Researcher: This site on dihydrofolate reductase mixes greasy side chains with lysines and arginines, so a binder has to cover nonpolar surface while accommodating charge.

The target sequence is: MIKMIWAQTSDSVIGKDNALPWSIKEEMQHFRSTTLNQNVLMGGKTFESMNYKGLPNRVNYVLTRDPNKYNAYASENLIFVTDKKSIIGQFKNNQNKDIYIIGGSQVYDLFFDDCDEIIRTIIKGQFEGNVYIKNFNYNNFDKINIVEKEHFYVEYMSRRK

The starting nanobody is: AVQLQASGGGFVQPGGSLRLSCAASGFTFSRQAMGWFRQAPGKEREFVSAITSSGGVTYYADSVKGRFTISRDNSKNTVYLQMNSLRAEDTATYYCAAGSPNKFYIMEEEGYDYWGQGTQVTVSS

Predicted starting complex, target first:
């Protein structure tokens, strides 16, 4: 399945430069435990902002128009792809394989119509940032679970079909 | 050779203050996030504080929020930890660390590639 995961404030802040504007260890642990030992997908800019490193203990896919730019980084756990069709072909109808879209905002935009599930954290409180998630239309999704925590809640959404 | 040299530890009474320093060499300091971790005898090493490479964002463990302040001086290749209102439970060896963690690992040991030898902080009456 194709899944999307992020954390945002109620006013859609997802980051400040290359960092989180909040300091909530349990939410960071939620992201790590959810994606651990999974396939993840990021854009080239996100990969560069992470100093040309993937997430440890995952299979990292990086969507780029110019994979030759990164040839030296490729490995069995760091894979460069040029379009979304290869990701859709591998994961969309595969009950045994998930991929988690982890950003940036352009990659969320590109995959929104193809994703089966959304895992969205809403951070409680006000935090200033300069990176935002797009205001998507969630009318075709059901909230199948909400997990409440002291400083955030997590919405699990599944596309109807 | 990457080196992280932590200093400024010592003995202090409860309610007192200390300022830790960590001098870095052997890498481009301005491109690295810096962190402080601590380990008390018989306990696992735990996160204390971190600062992004730009200095624009800081992180703190809940146990130290409001008492500790992390800062950096990129012209001196040095990170600092100002520790105020010290308590007995702050007694530990304090380690500085450097790395390029993404935002999901900035508060974890896994996010850091280089480690100092530590400096002892003892809070006792």
């Amino acid at each position: 399945m194709i899944k999307m995961i992020w954390a945002q404030t109620s006013d859609s802040v997802i980051g400040k430069d290359n960092a989180l504007p909040w300091s909530i260890k349990e939410e960071m642990q939620h992201f790590r435990s959810t994606t651990l030992n999974q396939n993840v997908l990021m854009g080239g800019k996100t990969f560069e902002s992470m100093n040309y490193k993937g997430l440890p203990n995952r299979v990292n896919y990086v969507l780029t128009r110019d994979p030759n730019k990164y040839n030296a980084y490729a490995s069995e756990n760091l894979i460069f792809v040029t379009d979304k069709k290869s990701i859709i072909g591998q994961f969309k109808n595969n009950q045994n394989k998930d991929i988690y879209i982890i950003g940036g905002s352009q990659v969320y935009d590109l995959f929104f119509d193809d994703c089966d599930e959304i895992i969205r954290t809403i951070i409680k409180g006000q935090f200033e940032g300069n990176v935002y998630i797009k205001n998507f239309n969630y009318n075709n999704f059901d909230k199948i679970n909400i997990v409440e925590k002291e400083h955030f809640y997590v919405e699990y959404m599944s596309r109807r079909k | 050779a990457v080196q992280l040299q932590a200093s400024g530890g010592g003995f202090v009474q409860p309610g007192g203050s200390l300022r830790l320093s960590c001098a870095a060499s052997g890498f481009t300091f301005s491109r690295q996030a810096m962190g402080w971790f601590r380990q008390a005898p018989g306990k696992e090493r735990e996160f204390v504080s971190a600062i992004t490479s730009s200095g624009g964002v800081t992180y703190y463990a809940d146990s130290v929020k409001g008492r500790f302040t992390i800062s950096r001086d990129n012209s001196k290749n040095t990170v600092y930890l100002q520790m105020n209102s010290l308590r007995a439970e702050d007694t530990a060896t304090y380690y500085c660390a450097a790395g390029s963690p993404n935002k999901f690992y900035i508060m974890e040991e896994e996010g850091y590639d280089y480690w100092g030898q530590g400096t002892q902080v003892t809070v006792s009456s």

Modeller: All structures and binding effects here come from computation rather than measurement. Numbering runs sequentially along each chain, not by an antibody scheme. Every edit is in the binder's CDR3 loop and is made on the best design so far.

Researcher: Binder Y105 rests against target R32, L55, P56 and R58, and hydrogen-bonds to R58. Is the Y105D version a better binder than the start?

Modeller: No, it is predicted to be poorer. No reliable bound arrangement emerges. Aspartate might pair with arginine, but charge apparently cannot replace the ring's reach and packing.

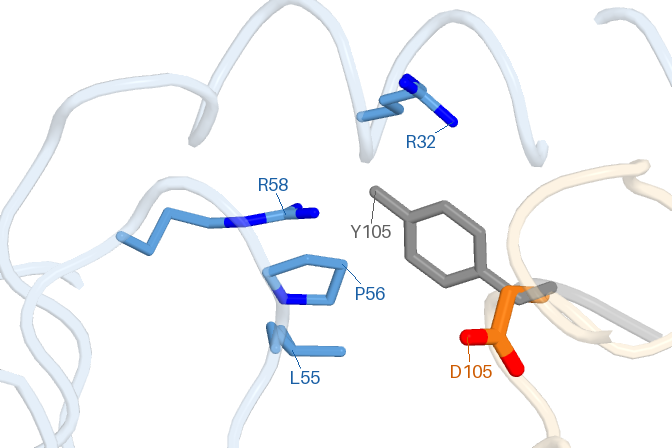
Y105D beside target R32, L55, P56 and R58, with the old side chain gray, the new one orange and target residues blue. Only one of the repeated predictions is pictured each time, with dashes for its possible hydrogen bonds; the description keeps to bonds found in a majority of the models.

Researcher: Binder F104 lies against target F31. Does F104G improve complementarity?

Modeller: No, predicted binding worsens. The binder cannot be placed with confidence. Removing the ring probably costs nonpolar contact and loosens the loop.

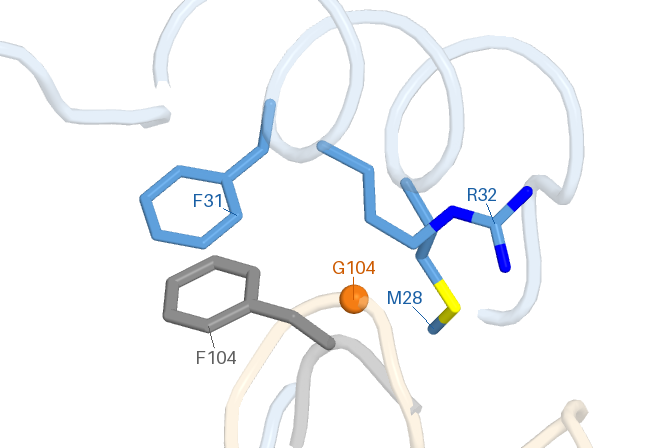
F104G with target M28, F31 and R32.

Researcher: Binder P101 has no consistent contact with the target. What verdict would you give P101G?

Modeller: Very favourable; computed binding goes up sharply, and the edit is carried forward. G101 only grazes target S49, so contacts do not explain the gain. Glycine may allow a backbone shape that proline's ring forbids.

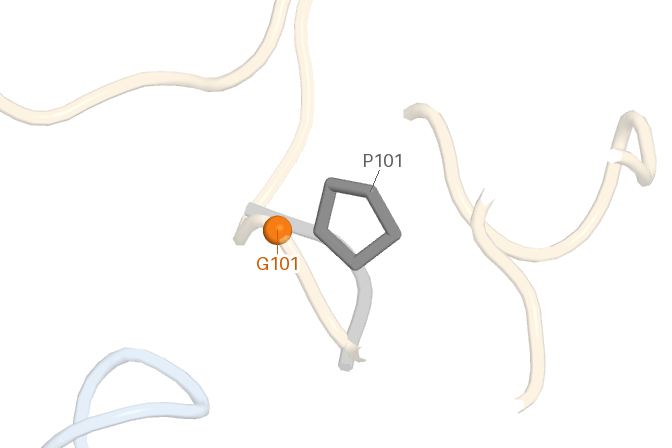
P101G, with no target residue near enough to be drawn.

Researcher: Binder Y105 now touches target R32, L55 and P56, keeping its hydrogen bond to R58. True or false: Y105R changes binding very little.

Modeller: False; modelled binding deteriorates greatly. There is no dependable pose to inspect, but a positive charge beside two target arginines is plausibly repelled, on top of losing the ring.

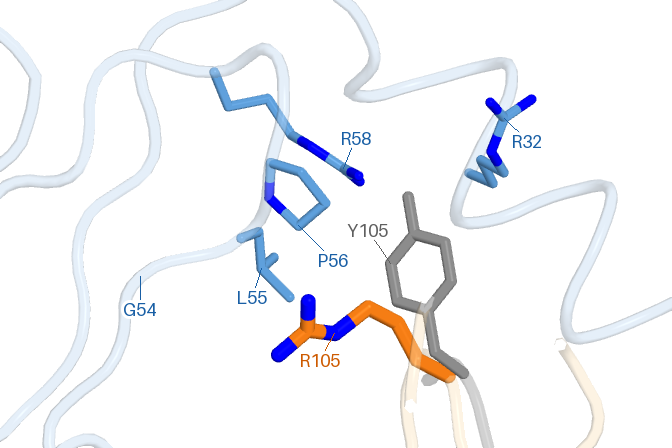
Y105R with target R32, G54, L55, P56 and R58.

Researcher: Binder S100 sits against N51 in a target loop. Does S100V hurt or help?

Modeller: It hurts predicted binding, although valine touches target S49, M50 and N51. Wider contact need not be better contact: this largely polar patch may prefer a hydroxyl to a branched hydrocarbon.

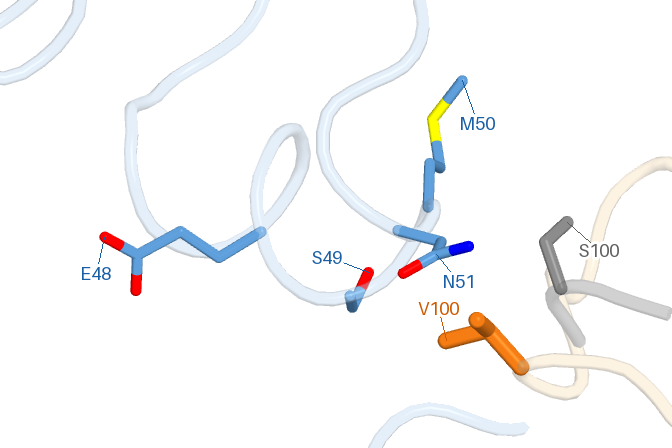
S100V with target E48, S49, M50 and N51.

Researcher: Will S100Y, replacing that same serine beside target N51, let the binder engage more strongly?

Modeller: No, it is expected to engage less strongly. Tyrosine meets target M50 and N51, while binder V57 in CDR2 loses target K16. The bulky ring may nudge the binder out of position.

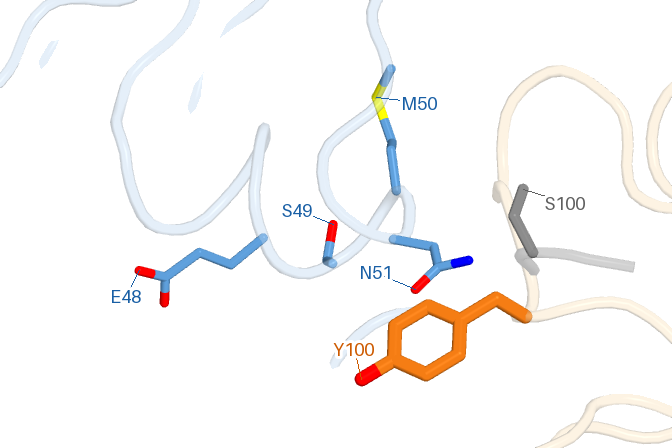
S100Y with target E48, S49, M50 and N51.

Researcher: Binder D113 forms a salt bridge with target K53. Is the D113E version better than the best design so far?

Modeller: Yes, it is predicted to be the better binder, and D113E is kept alongside P101G. The salt bridge has the same partner. Glutamate's extra methylene may let the charges meet with less strain.

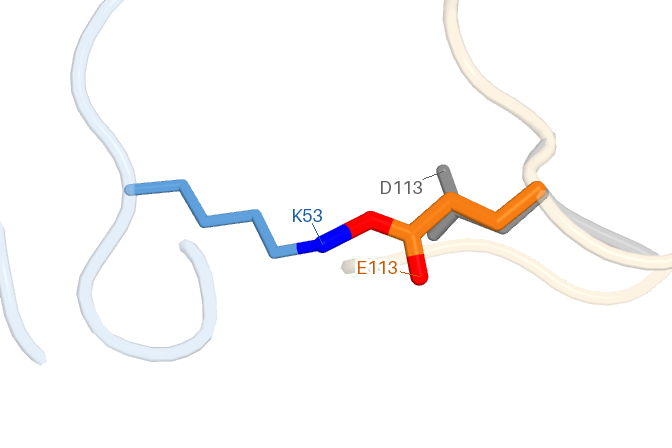
D113E with target K53.

Researcher: Binder E108 makes salt bridges to K25 and R32 on a target helix, and also leans against R32. Does E108R improve complementarity?

Modeller: No, computed binding becomes far worse. The binder adopts a different pose, with R108 touching target I146 and hydrogen-bonding to its backbone. Reversing the charge likely turns two attractions into repulsions at the original site.

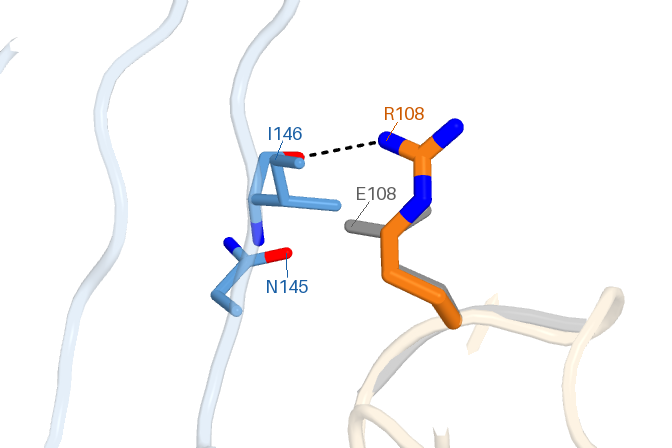
E108R with target N145 and I146, the old binder overlaid on the new pose.

Researcher: What is your verdict on Y105W, replacing the tyrosine that contacts target R32, L55, P56 and R58?

Modeller: Very unfavourable; predicted binding drops steeply. The binder's placement is uncertain. Being aromatic seems insufficient here, perhaps because tryptophan is wider and lacks tyrosine's hydroxyl.

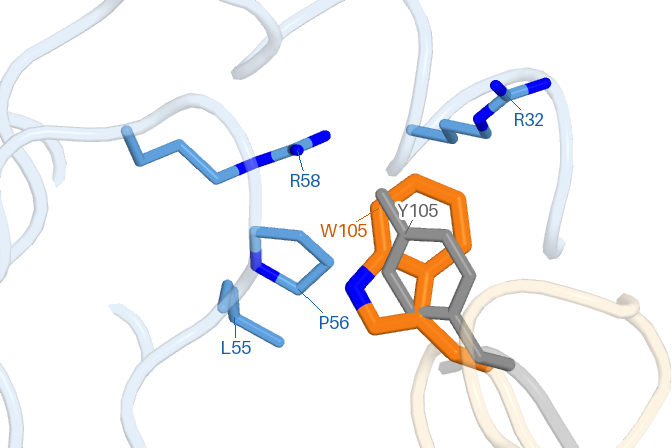
Y105W with target R32, L55, P56 and R58.

Researcher: True or false: E108Y, replacing the glutamate paired with target K25 and R32, changes binding very little.

Modeller: False; modelled binding deteriorates. Tyrosine hydrogen-bonds to the backbone of target K25 and Q29 and lies against K25, M28 and R32. Binder F104 gains contact with target M50, L55 and I102 but loses its backbone hydrogen bond to R32. The new contacts apparently cannot repay the loss of that bond and the salt bridges.

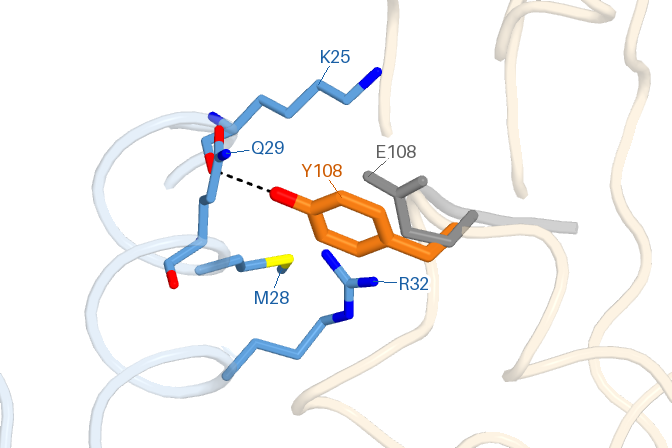
E108Y with target K25, M28, Q29 and R32.

Researcher: Back at binder S100, next to target N51, does S100N hurt or help?

Modeller: Neither; predicted binding is about the same, so serine stays. Asparagine brushes target M50, N51 and K53. Meanwhile binder N102 loses target M50, and binder K103 loses target A19 and L20. A modest polar side chain seems tolerable, though the contacts leave unclear why those losses cost so little.

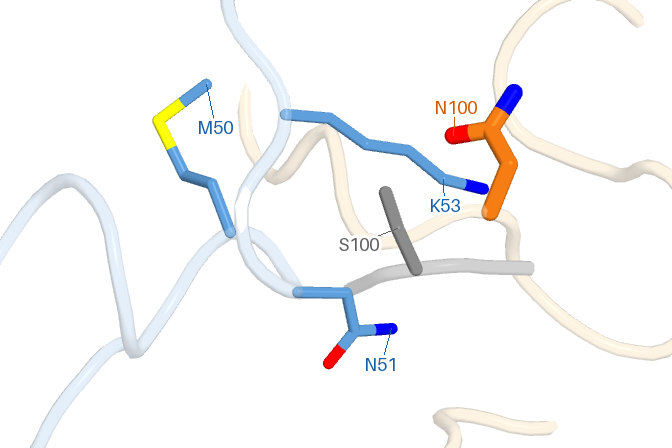
S100N with target M50, N51 and K53.

Researcher: Binder F104 touches target F31, and its backbone hydrogen-bonds to target R32. Will F104W let the binder engage more strongly?

Modeller: Yes, it is predicted to engage more strongly, and F104W joins P101G and D113E. Tryptophan retains both interactions and also reaches target M50, L55 and I102. The larger ring probably fills this hydrophobic pocket more completely, consistent with glycine faring poorly.

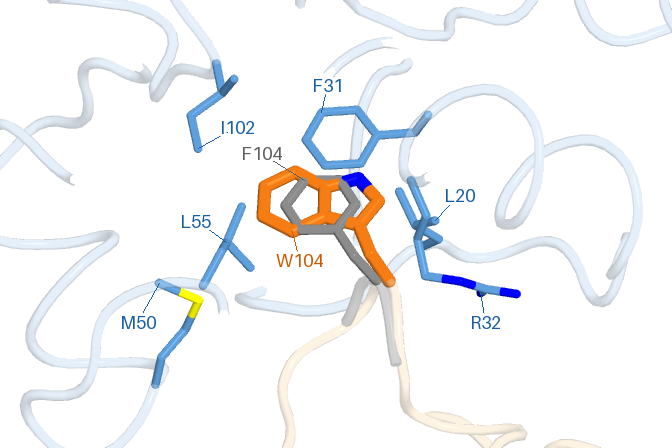
F104W with target L20, F31, R32, M50, L55 and I102.

Researcher: Binder Y105 still contacts target R32, L55, P56 and R58. Is the Y105G version a better binder?

Modeller: No, it is computed to be far poorer. Glycine makes no lasting contact. Binder Y59 also loses target M28, while target R32 loses its hydrogen bond with the binder's W104 backbone and its packing with binder E108. The tyrosine appears to help seat other parts of the interface.

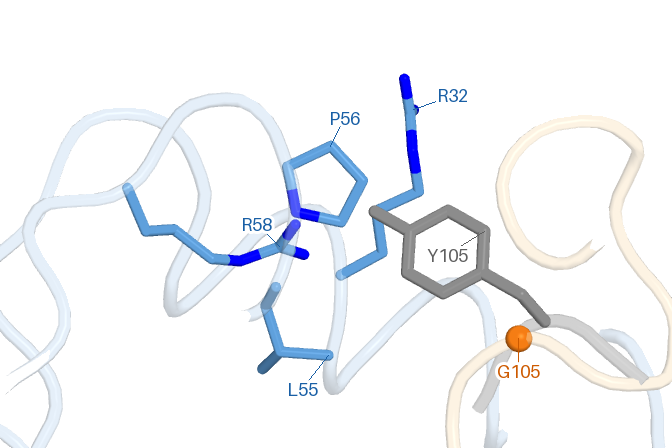
Y105G with target R32, L55, P56 and R58.

Researcher: Binder I106 presses against M28 on the target helix. Does I106L improve complementarity?

Modeller: No, predicted binding worsens. Leucine finds no steady partner, and binder S100, N102 and Y105 lose target N51, M50 and L55, respectively. The size is the same, so moving the branch point may unsettle the loop.

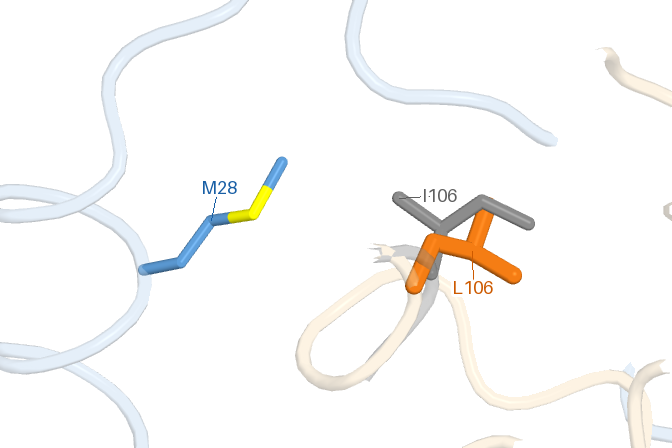
I106L with target M28.

Researcher: Binder K103 lies along A19 and L20 in a target loop. What verdict would you give K103V?

Modeller: Very unfavourable; expected binding falls sharply. Valine still touches both residues, and binder S100 loses target N51, which hardly explains so large a drop. Lysine's length or charge may matter, or valine may distort the backbone.

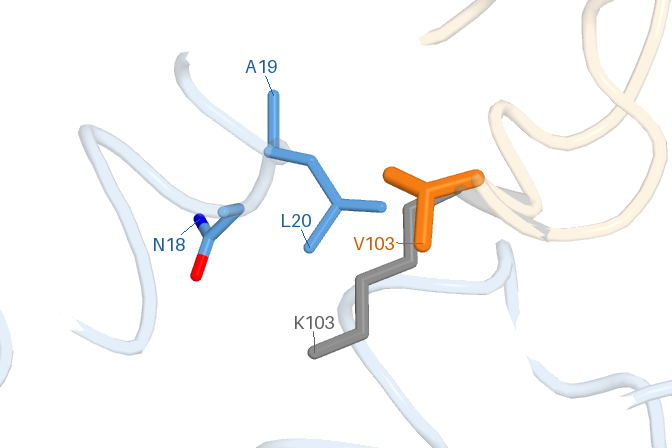
K103V with target N18, A19 and L20.

Researcher: Which design ranks highest overall?

Modeller: The one carrying P101G, F104W and D113E. It is predicted to bind far better than the start, with moderate confidence in the modelled interface.

Its sequence is: AVQLQASGGGFVQPGGSLRLSCAASGFTFSRQAMGWFRQAPGKEREFVSAITSSGGVTYYADSVKGRFTISRDNSKNTVYLQMNSLRAEDTATYYCAAGSGNKWYIMEEEGYEYWGQGTQVTVSS

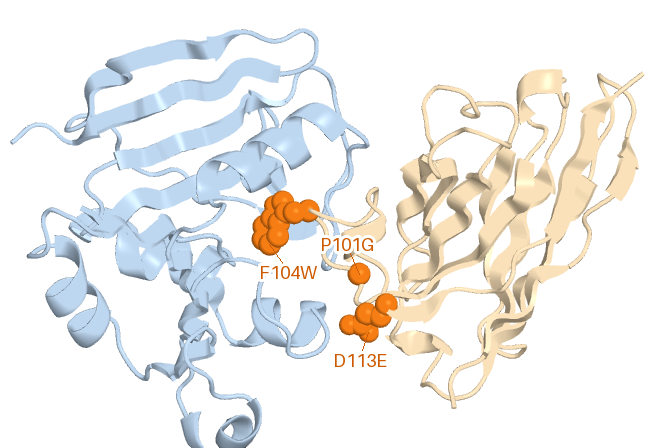
The whole final complex, with the target pale blue, the binder pale orange and side chains that differ from the start as orange spheres.

Researcher: What does this target want from a binder?

Modeller: The predictions favour two neighbouring aromatics with different jobs. At binder position 104, tryptophan suits the pocket of target F31, M50, L55 and I102. At 105, tyrosine combines packing with a hydrogen bond to target R58, and outranks aspartate, arginine, tryptophan and glycine.

They also favour acids facing the target's positive charges: binder E108 for target K25 and R32, and binder E113 for target K53. Elsewhere in the binder loop, they prefer glycine at 101, lysine at 103, isoleucine at 106 and a small polar residue at 100. Binder G56, V57, Y59, N102 and M107 also make contact, but their preferences are untested.

The predictions argue against bulky or greasy side chains at binder 100, valine at 103, leucine at 106, stripping either aromatic ring, and removing or especially reversing the charge at 108. Extra contacts alone do not ensure better predicted binding.